Student: The target is a carboxypeptidase-like regulatory domain-containing protein from Pontibacter: MILIFCSSTNSFGQNKIISGRIIDEHLNPLADAVIQTLDSTYAARADKDGYYVLKVPEETKRIKAWAVGMETETFNLSNNCEFNLILFDNIIAEFETKAEHQERYKNRKRELPRLCKEAINKGIIDKNKPCS

The starting binder is a nanobody, numbered sequentially: QVQLQESGGGLVQAGGSLRLSCAASGIGFGETVPAWYRQTPGKQRERIAIIRDDDSTNYVDSVKGRFTISRDDAKNTMYLQMNSLIPEDTAVYYCNLYLIRGPGTTSFWGRGTQVTVSS

Predicted structure:
Amino acid sequence: MILIFCSSTNSFGQNKIISGRIIDEHLNPLADAVIQTLDSTYAARADKDGYYVLKVPEETKRIKAWAVGMETETFNLSNNCEFNLILFDNIIAEFETKAEHQERYKNRKRELPRLCKEAINKGIIDKNKPCS
Amino acid sequence: QVQLQESGGGLVQAGGSLRLSCAASGIGFGETVPAWYRQTPGKQRERIAIIRDDDSTNYVDSVKGRFTISRDDAKNTMYLQMNSLIPEDTAVYYCNLYLIRGPGTTSFWGRGTQVTVSS
């Protein structure tokens, strides 16, 4: 007897719902931003207030978010079901290489802890919260 | 045709309580994720409470401990119990239902109901 299906089709069908808000680095909601699994199998769009609800497999560890004009980013869920995130503008400088762009983006992301703290203090997002 | 009908808003003294209701037609609650939003004039609309399919909830810090979201699937109705109301709770409150089908999510909205907390 061949046990071909024991690894890929067994028991992986449980799902969880994550929810949160997607905002930009100016703390404005990102309407129509997309949050999805890395393979794009599960996806949701943020509403006009930047809020989303996304069903994902229970064991999902990482998600991807993107929006028109924004840098695409991958996030660790870290066992959170309330998950709020900030996307940075995709600023294209004339004549820069892909590597130069990524280095500049990396440097801009150093502001992320401060932006998150500001957004939380202003009540625009909550702290991320674990699954029940 | 999905429709949401909010009720239970009104004027209340600080420290009082209100229970908002949102009745849905054209959709069963077993397929949805209920949420409440509110908006004060001049501010961004915020989602203040959500209840997930496993009955787990999330509340914004400003209402946690005072507000309780619930649903009654048999009555196709969601609720927001609002206790210990303060003037800062004055807002238009909106019910929202997220329908998740396959890879997509659709939202349905109520018209909003005014809550005014005096003194």
């Amino acid at each position: 007897m061949i046990l071909i299906f024991c690894s890929s089709t067994n028991s992986f069908g449980q799902n969880k719902i994550i929810s949160g808000r997607i905002i930009d680095e100016h703390l404005n909601p990102l309407a129509d931003a997309v949050i999805q699994t890395l393979d794009s199998t599960y996806a949701a769009r943020a509403d006009k207030d930047g809020y989303y609800v996304l069903k994902v497999p229970e064991e999902t560890k990482r998600i991807k978010a993107w929006a028109v004009g924004m840098e695409t980013e991958t996030f660790n869920l870290s066992n959170n079901c309330e998950f709020n995130l900030i996307l940075f503008d995709n600023i294209i400088a004339e004549f820069e290489t892909k590597a130069e762009h990524q280095e500049r983006y990396k440097n801009r992301k150093r502001e992320l802890p401060r932006l998150c703290k500001e957004a939380i203090n202003k009540g625009i997002i909550d702290k991320n919260k674990p699954c029940s | 045709q999905v429709q949401l009908q909010e009720s239970g808003g009104g004027l209340v003294q600080a420290g009082g309580s209100l229970r908002l209701s949102c009745a849905a037609s054209g959709i069963g609650f077993g397929e949805t994720v209920p949420a409440w939003y509110r908006q004060t004039p001049g501010k961004q609309r915020e989602r203040i409470a959500i209840i997930r399919d496993d009955d787990s909830t999330n509340y914004v810090d400003s209402v946690k401990g005072r507000f309780t979201i619930s649903r009654d699937d048999a009555k196709n109705t969601m609720y927001l119990q609002m206790n210990s109301l303060i003037p800062e709770d004055t807002a238009v409150y909106y019910c929202n239902l997220y329908l998740i089908r396959g890879p997509g999510t659709t939202s349905f909205w109520g018209r909003g109901t005014q809550v005014t907390v005096s003194s």

Tutor: The structures and binding effects we discuss, however plausible, are all predictions rather than measurements.

Student: Does D53E/Y59F/I100N improve binding, or is it a liability?

Tutor: It's a predicted liability. The nanobody docks differently, and in CDR2, E53 pairs with the target's R45 where D53 lay against its I17. Position 59, also in CDR2, loses a backbone hydrogen bond to target K129, and position 100 in CDR3 no longer rests on target K55. The new salt bridge apparently doesn't make up for these losses, so we keep the starting sequence as the working design.

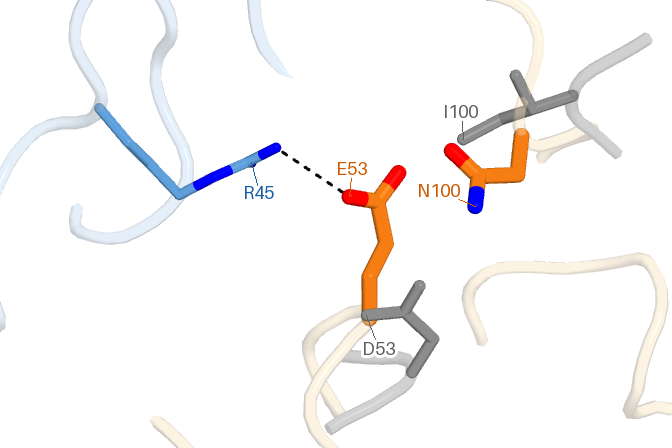
I100N and D53E with target R45, the old binder overlaid on the new pose; old side chains are gray, new ones orange and target residues blue. Dashes in these pictures mark polar contacts in a single prediction; a bond that most other predictions lack is treated as absent in the text.

Student: Does R52K/D53N/N58G, all in CDR2, leave affinity intact?

Tutor: No, predicted affinity drops. R52 hydrogen-bonds to the target's S19 and the backbone of I17 and C81, and forms a salt bridge with E82. Lysine keeps the charge but has less bonding reach, and merely leans on I17, as N53 does. Glycine gives up N58's hydrogen bonds to target E82 and K129, and framework V60 leaves target D126. Thinning this network probably explains the drop.

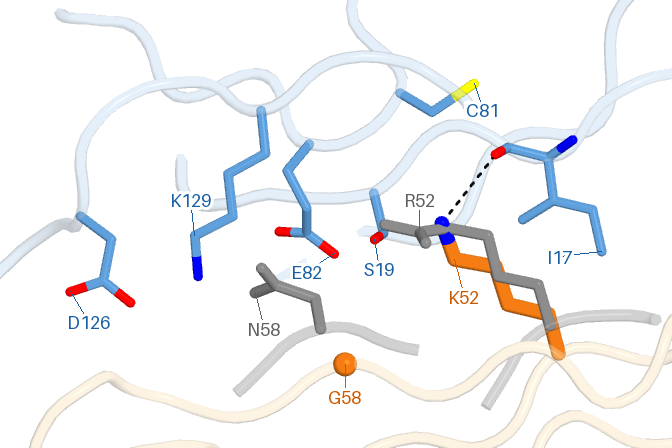
R52K and N58G with target I17, S19, C81, E82, D126 and K129.

Student: What consequence does I50F/D53E/I100P have for binding?

Tutor: Predicted binding becomes much weaker, with no reliable docking arrangement. I50 in CDR2 only grazes the target's S19 and V53, so phenylalanine might be too bulky there. Proline could also distort CDR3, and E53 could disturb the contact with target I17. We can't separate these effects.

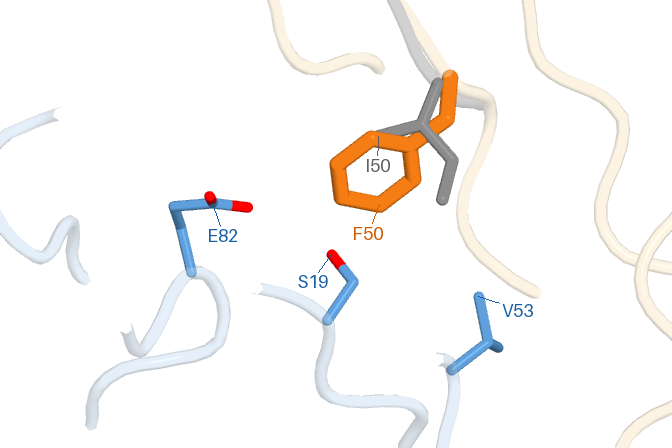
I50F with target S19, V53 and E82, the mutant overlaid on the earlier pose.

Student: If we make Y98F/I100T/P103K in CDR3, do we lose affinity?

Tutor: Yes, computed affinity falls sharply, and the complex becomes uncertain. Y98 and I100 sit against the target's V53 and K55, while P103 brushes its T41, A43 and A44. The mutant removes a hydroxyl, shrinks a hydrophobic side chain and adds a charge, any of which could contribute.

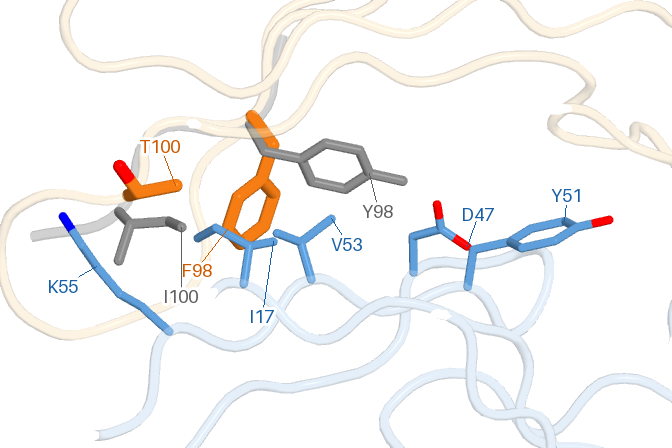
Y98F and I100T with target I17, D47, Y51, V53 and K55.

Student: Might I50V/Y59L/Y98R be expected to bind more poorly?

Tutor: Yes, far poorer binding is expected, and no trustworthy pose emerges. Putting a charged arginine where Y98 meets the target's hydrophobic V53 is a plausible cause, but the two CDR2 mutations could matter too.

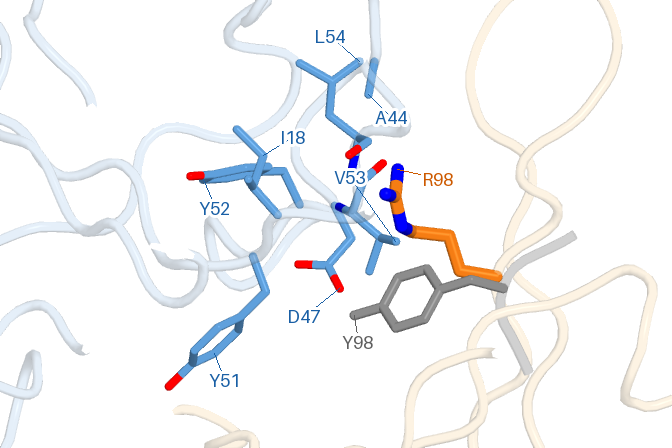
Y98R with target I18, A44, D47, Y51, Y52, V53 and L54, the mutant overlaid on the earlier pose.

Student: Give me a call on R52Q/N58S/I100L: keep, cut, or indifferent?

Tutor: Cut; predicted binding worsens greatly, again without a dependable pose. Glutamine can't supply R52's salt bridge to target E82, serine may be too short for N58's hydrogen bonds, and leucine reshapes the contact with target K55. These are suspects only.

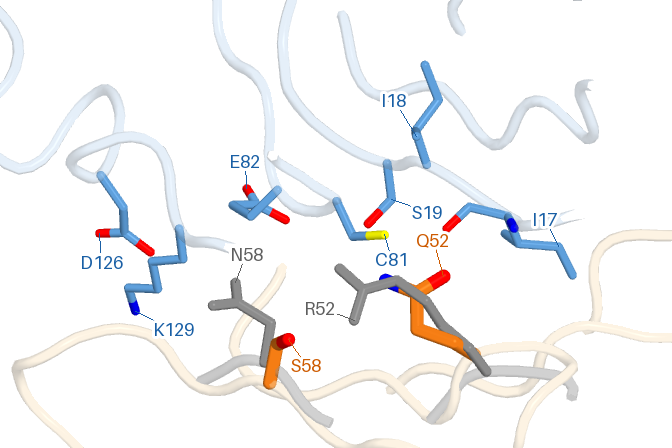
R52Q and N58S with target I17, I18, S19, C81, E82, D126 and K129, the mutant overlaid on the earlier pose.

Student: Is G102R in CDR3 a help or a liability?

Tutor: It's a severe liability in the prediction, leaving the docking unresolved. G102 has no stable contact with the target, so lost contacts don't explain it. Perhaps this version of the loop, with P103 next door, needs glycine's flexibility.

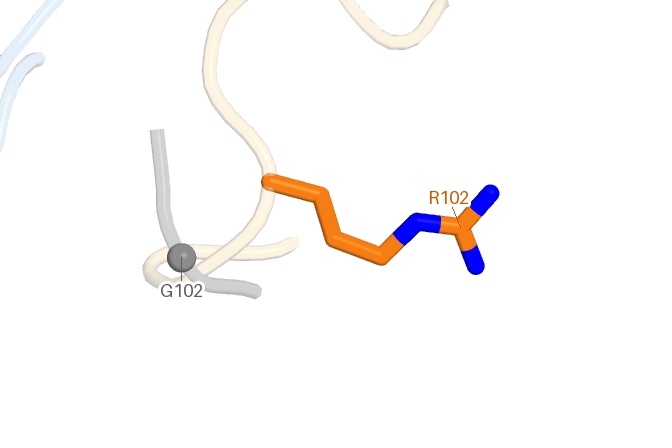
G102R, the mutant overlaid on the earlier pose, with no target residue near enough to draw.

Student: Does affinity survive P34L/I100V/T105Y?

Tutor: No, predicted affinity drops steeply, and the nanobody has no convincing placement. In CDR3, T105 hydrogen-bonds to the backbone of target V53, which a bulky tyrosine may prevent, and valine shortens the side chain against target K55. P34 in CDR1 makes no lasting contact, though replacing it could alter the loop.

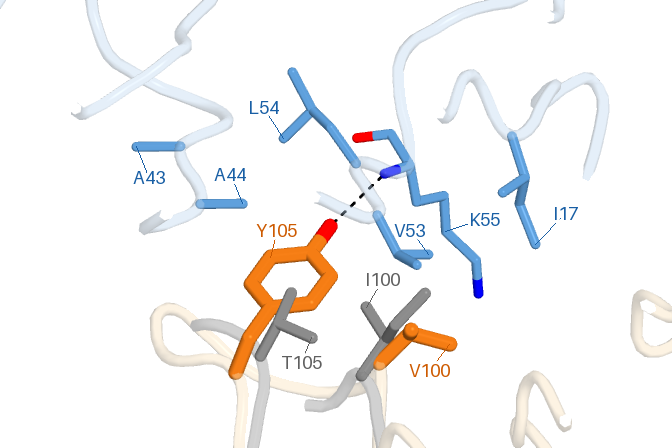
T105Y and I100V with target I17, A43, A44, V53, L54 and K55.

Student: What does Y98M do to binding?

Tutor: Predicted binding becomes stronger. Methionine lies against the target's V53 just as tyrosine did, and its flexible, nonpolar chain may fit that strand better. An unfavorable approach between framework K64 and target K129, both positive, also disappears. This mutant becomes the working design.

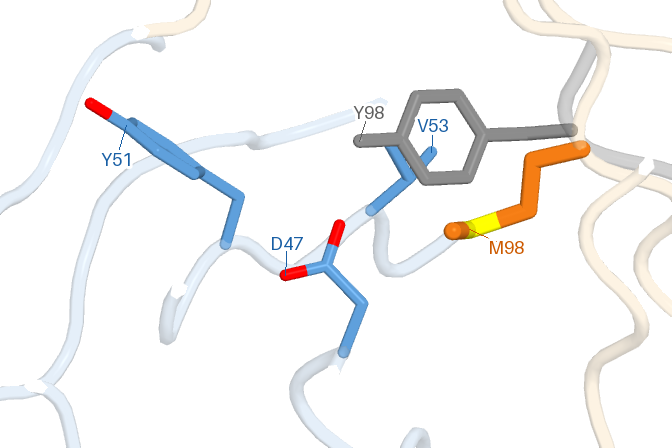
Y98M with target D47, Y51 and V53.

Student: Do we lose affinity with N58M/R101G/P103I?

Tutor: No, we're predicted to gain it. M58 trades a hydrogen bond with target E82 for nonpolar contact alone. In CDR3, G101 lightly touches target A43, where arginine had no steady partner. I103 settles onto A43, which proline only skimmed, and its backbone hydrogen-bonds to target R45. The loop seems better seated, though the credit is shared. All three join the working design.

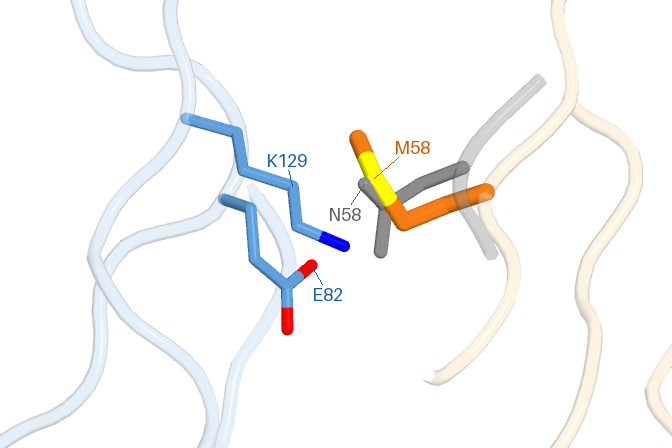
N58M with target E82 and K129.

Student: Would you expect M58N/G101R/I103S to bind more poorly?

Tutor: Yes, poorer binding is expected. N58 regains hydrogen bonds to target E82 and K129, but R101 finds no partner, and S103 hardly reaches target A43 and lacks the bond to target R45. Binder Q44 and R45 also lose hydrogen bonds to target L27 and R21, and binder D53 loses a salt bridge the working design makes with target K55. Restoring polar bonds at one position evidently isn't enough.

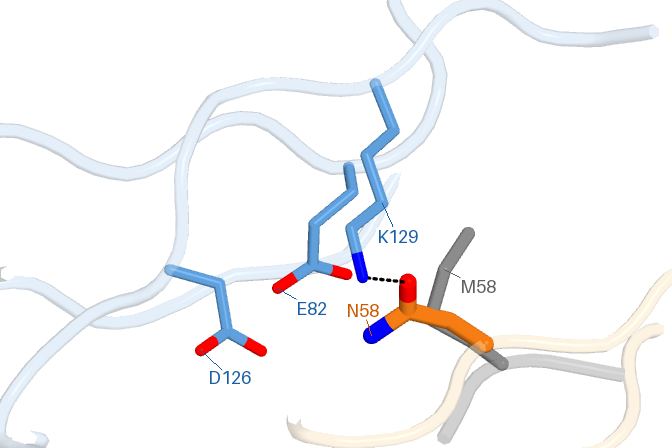
M58N with target E82, D126 and K129.

Student: Keep, cut, or indifferent on G102K?

Tutor: Indifferent; predicted binding is about flat. Glycine only skirts target A43, A44 and R45, whereas lysine lies on Y42 and makes a backbone-to-backbone hydrogen bond with A43. Binder I103, I100 and D61 gain contacts too, but V33 leaves target V53 and D53 loses its salt bridge. The changes seem to cancel, so G102 stays.

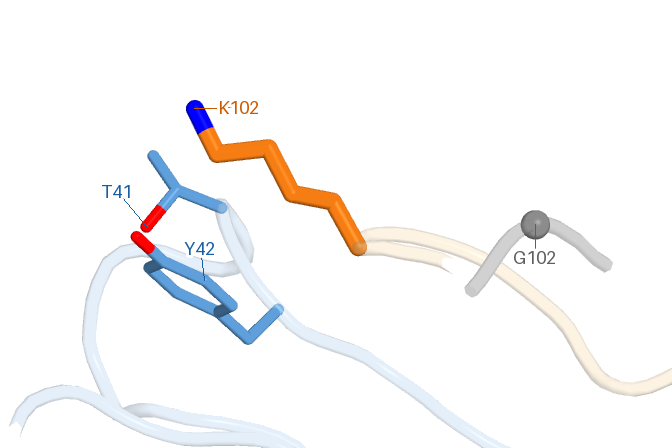
G102K with target T41 and Y42, the old binder overlaid on the new pose.

Student: Does V33L in CDR1 improve binding, or hurt it?

Tutor: It hurts predicted binding badly, and no credible complex remains. V33 nestles against the target's I17 and V53. Leucine is also hydrophobic, but longer and differently branched, which suggests that size and shape matter here.

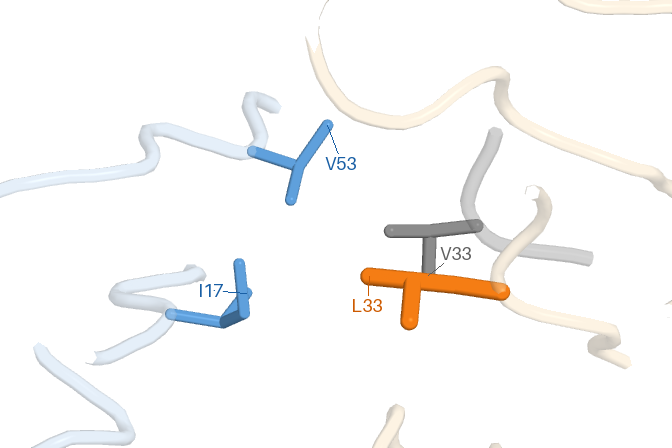
V33L with target I17 and V53.

Student: Does D53A leave affinity intact?

Tutor: No, modelled affinity drops. The binder's aspartate touches target I17 and pairs with K55, and alanine holds neither contact. Both reach and charge probably contribute, so D53 stays.

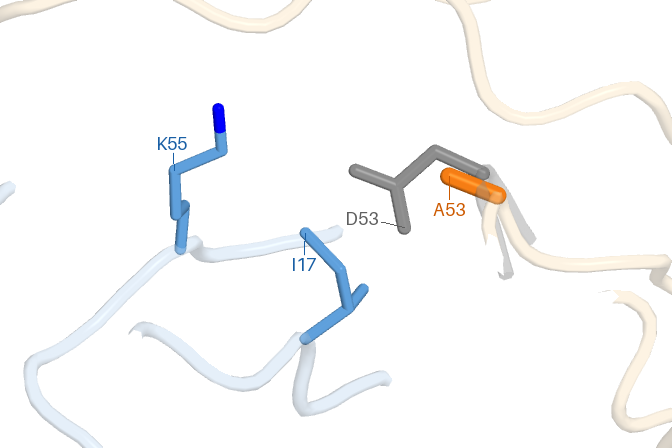
D53A with target I17 and K55.

Student: What consequence does R52I/Y59R/G102R have?

Tutor: Hardly any; predicted binding is about unchanged. I52 keeps contact with target I17 but can't make arginine's hydrogen bonds, and R59 loses the backbone bond to target K129. Binder D53 and I100 both leave target K55. Possibly in compensation, R102 forms a backbone hydrogen bond with target A43, and framework D61 meets target D126. The working design stands.

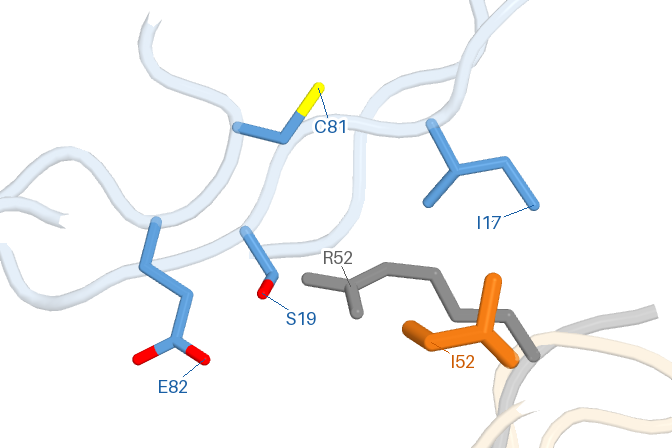
R52I with target I17, S19, C81 and E82.

Student: If we make G28T/Y59T/G102R, do we lose affinity?

Tutor: No, predicted affinity rises, and we keep all three. Position 28 in CDR1 has no steady target contact before or after, and T59 preserves the backbone bond to target K129. R102 lies on target Y42 and bonds backbone to backbone with A43. Binder I103 also reaches Y42, I100's backbone bonds to target K55, and D61 meets target D126, while V33's contact with target V53 and D53's salt bridge go.

These shifts resemble those of the neutral G102K, so contacts alone don't explain the gain. Still, G102R alone was very damaging in the starting sequence, so its effect appears to depend on the other residues, perhaps the remodelled loop around it.

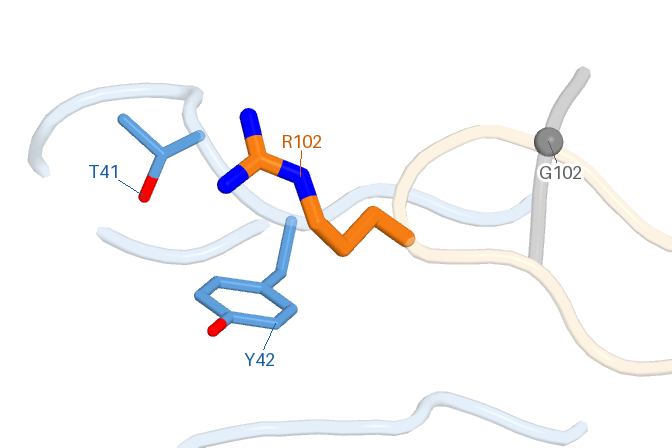
G102R with target T41 and Y42, the old binder overlaid on the new pose.

Student: Which design comes out best overall?

Tutor: That one, carrying G28T/N58M/Y59T/Y98M/R101G/G102R/P103I. It has a confidently modelled interface and is predicted to bind far better than the start: QVQLQESGGGLVQAGGSLRLSCAASGITFGETVPAWYRQTPGKQRERIAIIRDDDSTMTVDSVKGRFTISRDDAKNTMYLQMNSLIPEDTAVYYCNLMLIGRIGTTSFWGRGTQVTVSS

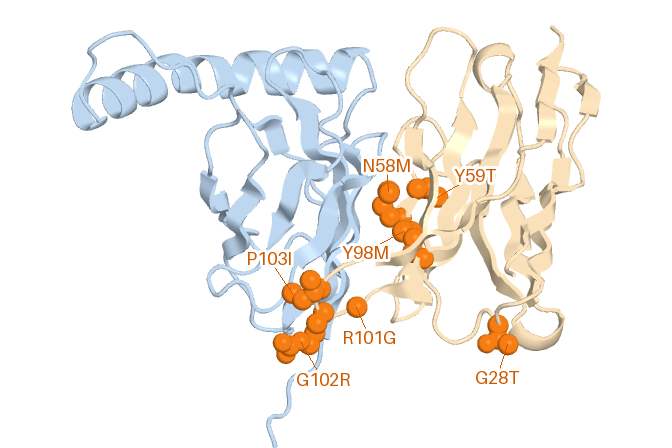
The whole final complex, target pale blue and binder pale orange, with side chains that differ from the start as orange spheres.

Student: So what does this target want from a binder?

Tutor: The predictions favor a polar framework face, though none of it was mutated. Binder Y37 and R47 lie on target Y51 and hydrogen-bond nearby, Q44 bonds to target R21, and binder R45 and D61 form salt bridges with target D49 and K129.

Around the target's I17, V53 and K55, they favor well-fitted nonpolar side chains, with methionine at binder position 98, isoleucine at 100 and valine at 33, plus aspartate at 53. In CDR2, they favor R52 against target I17 and C81, M58 against E82, and a backbone bond from 59 to K129. In CDR3, the G101, R102, I103 and G104 stretch works as a set, covering target Y42 and A43 with side-chain contacts and backbone bonds.

They disfavor leucine at 33, alanine at 53, and arginine at 102 in the original loop. Every mutant that replaced I100 also fared worse, though always alongside other mutations.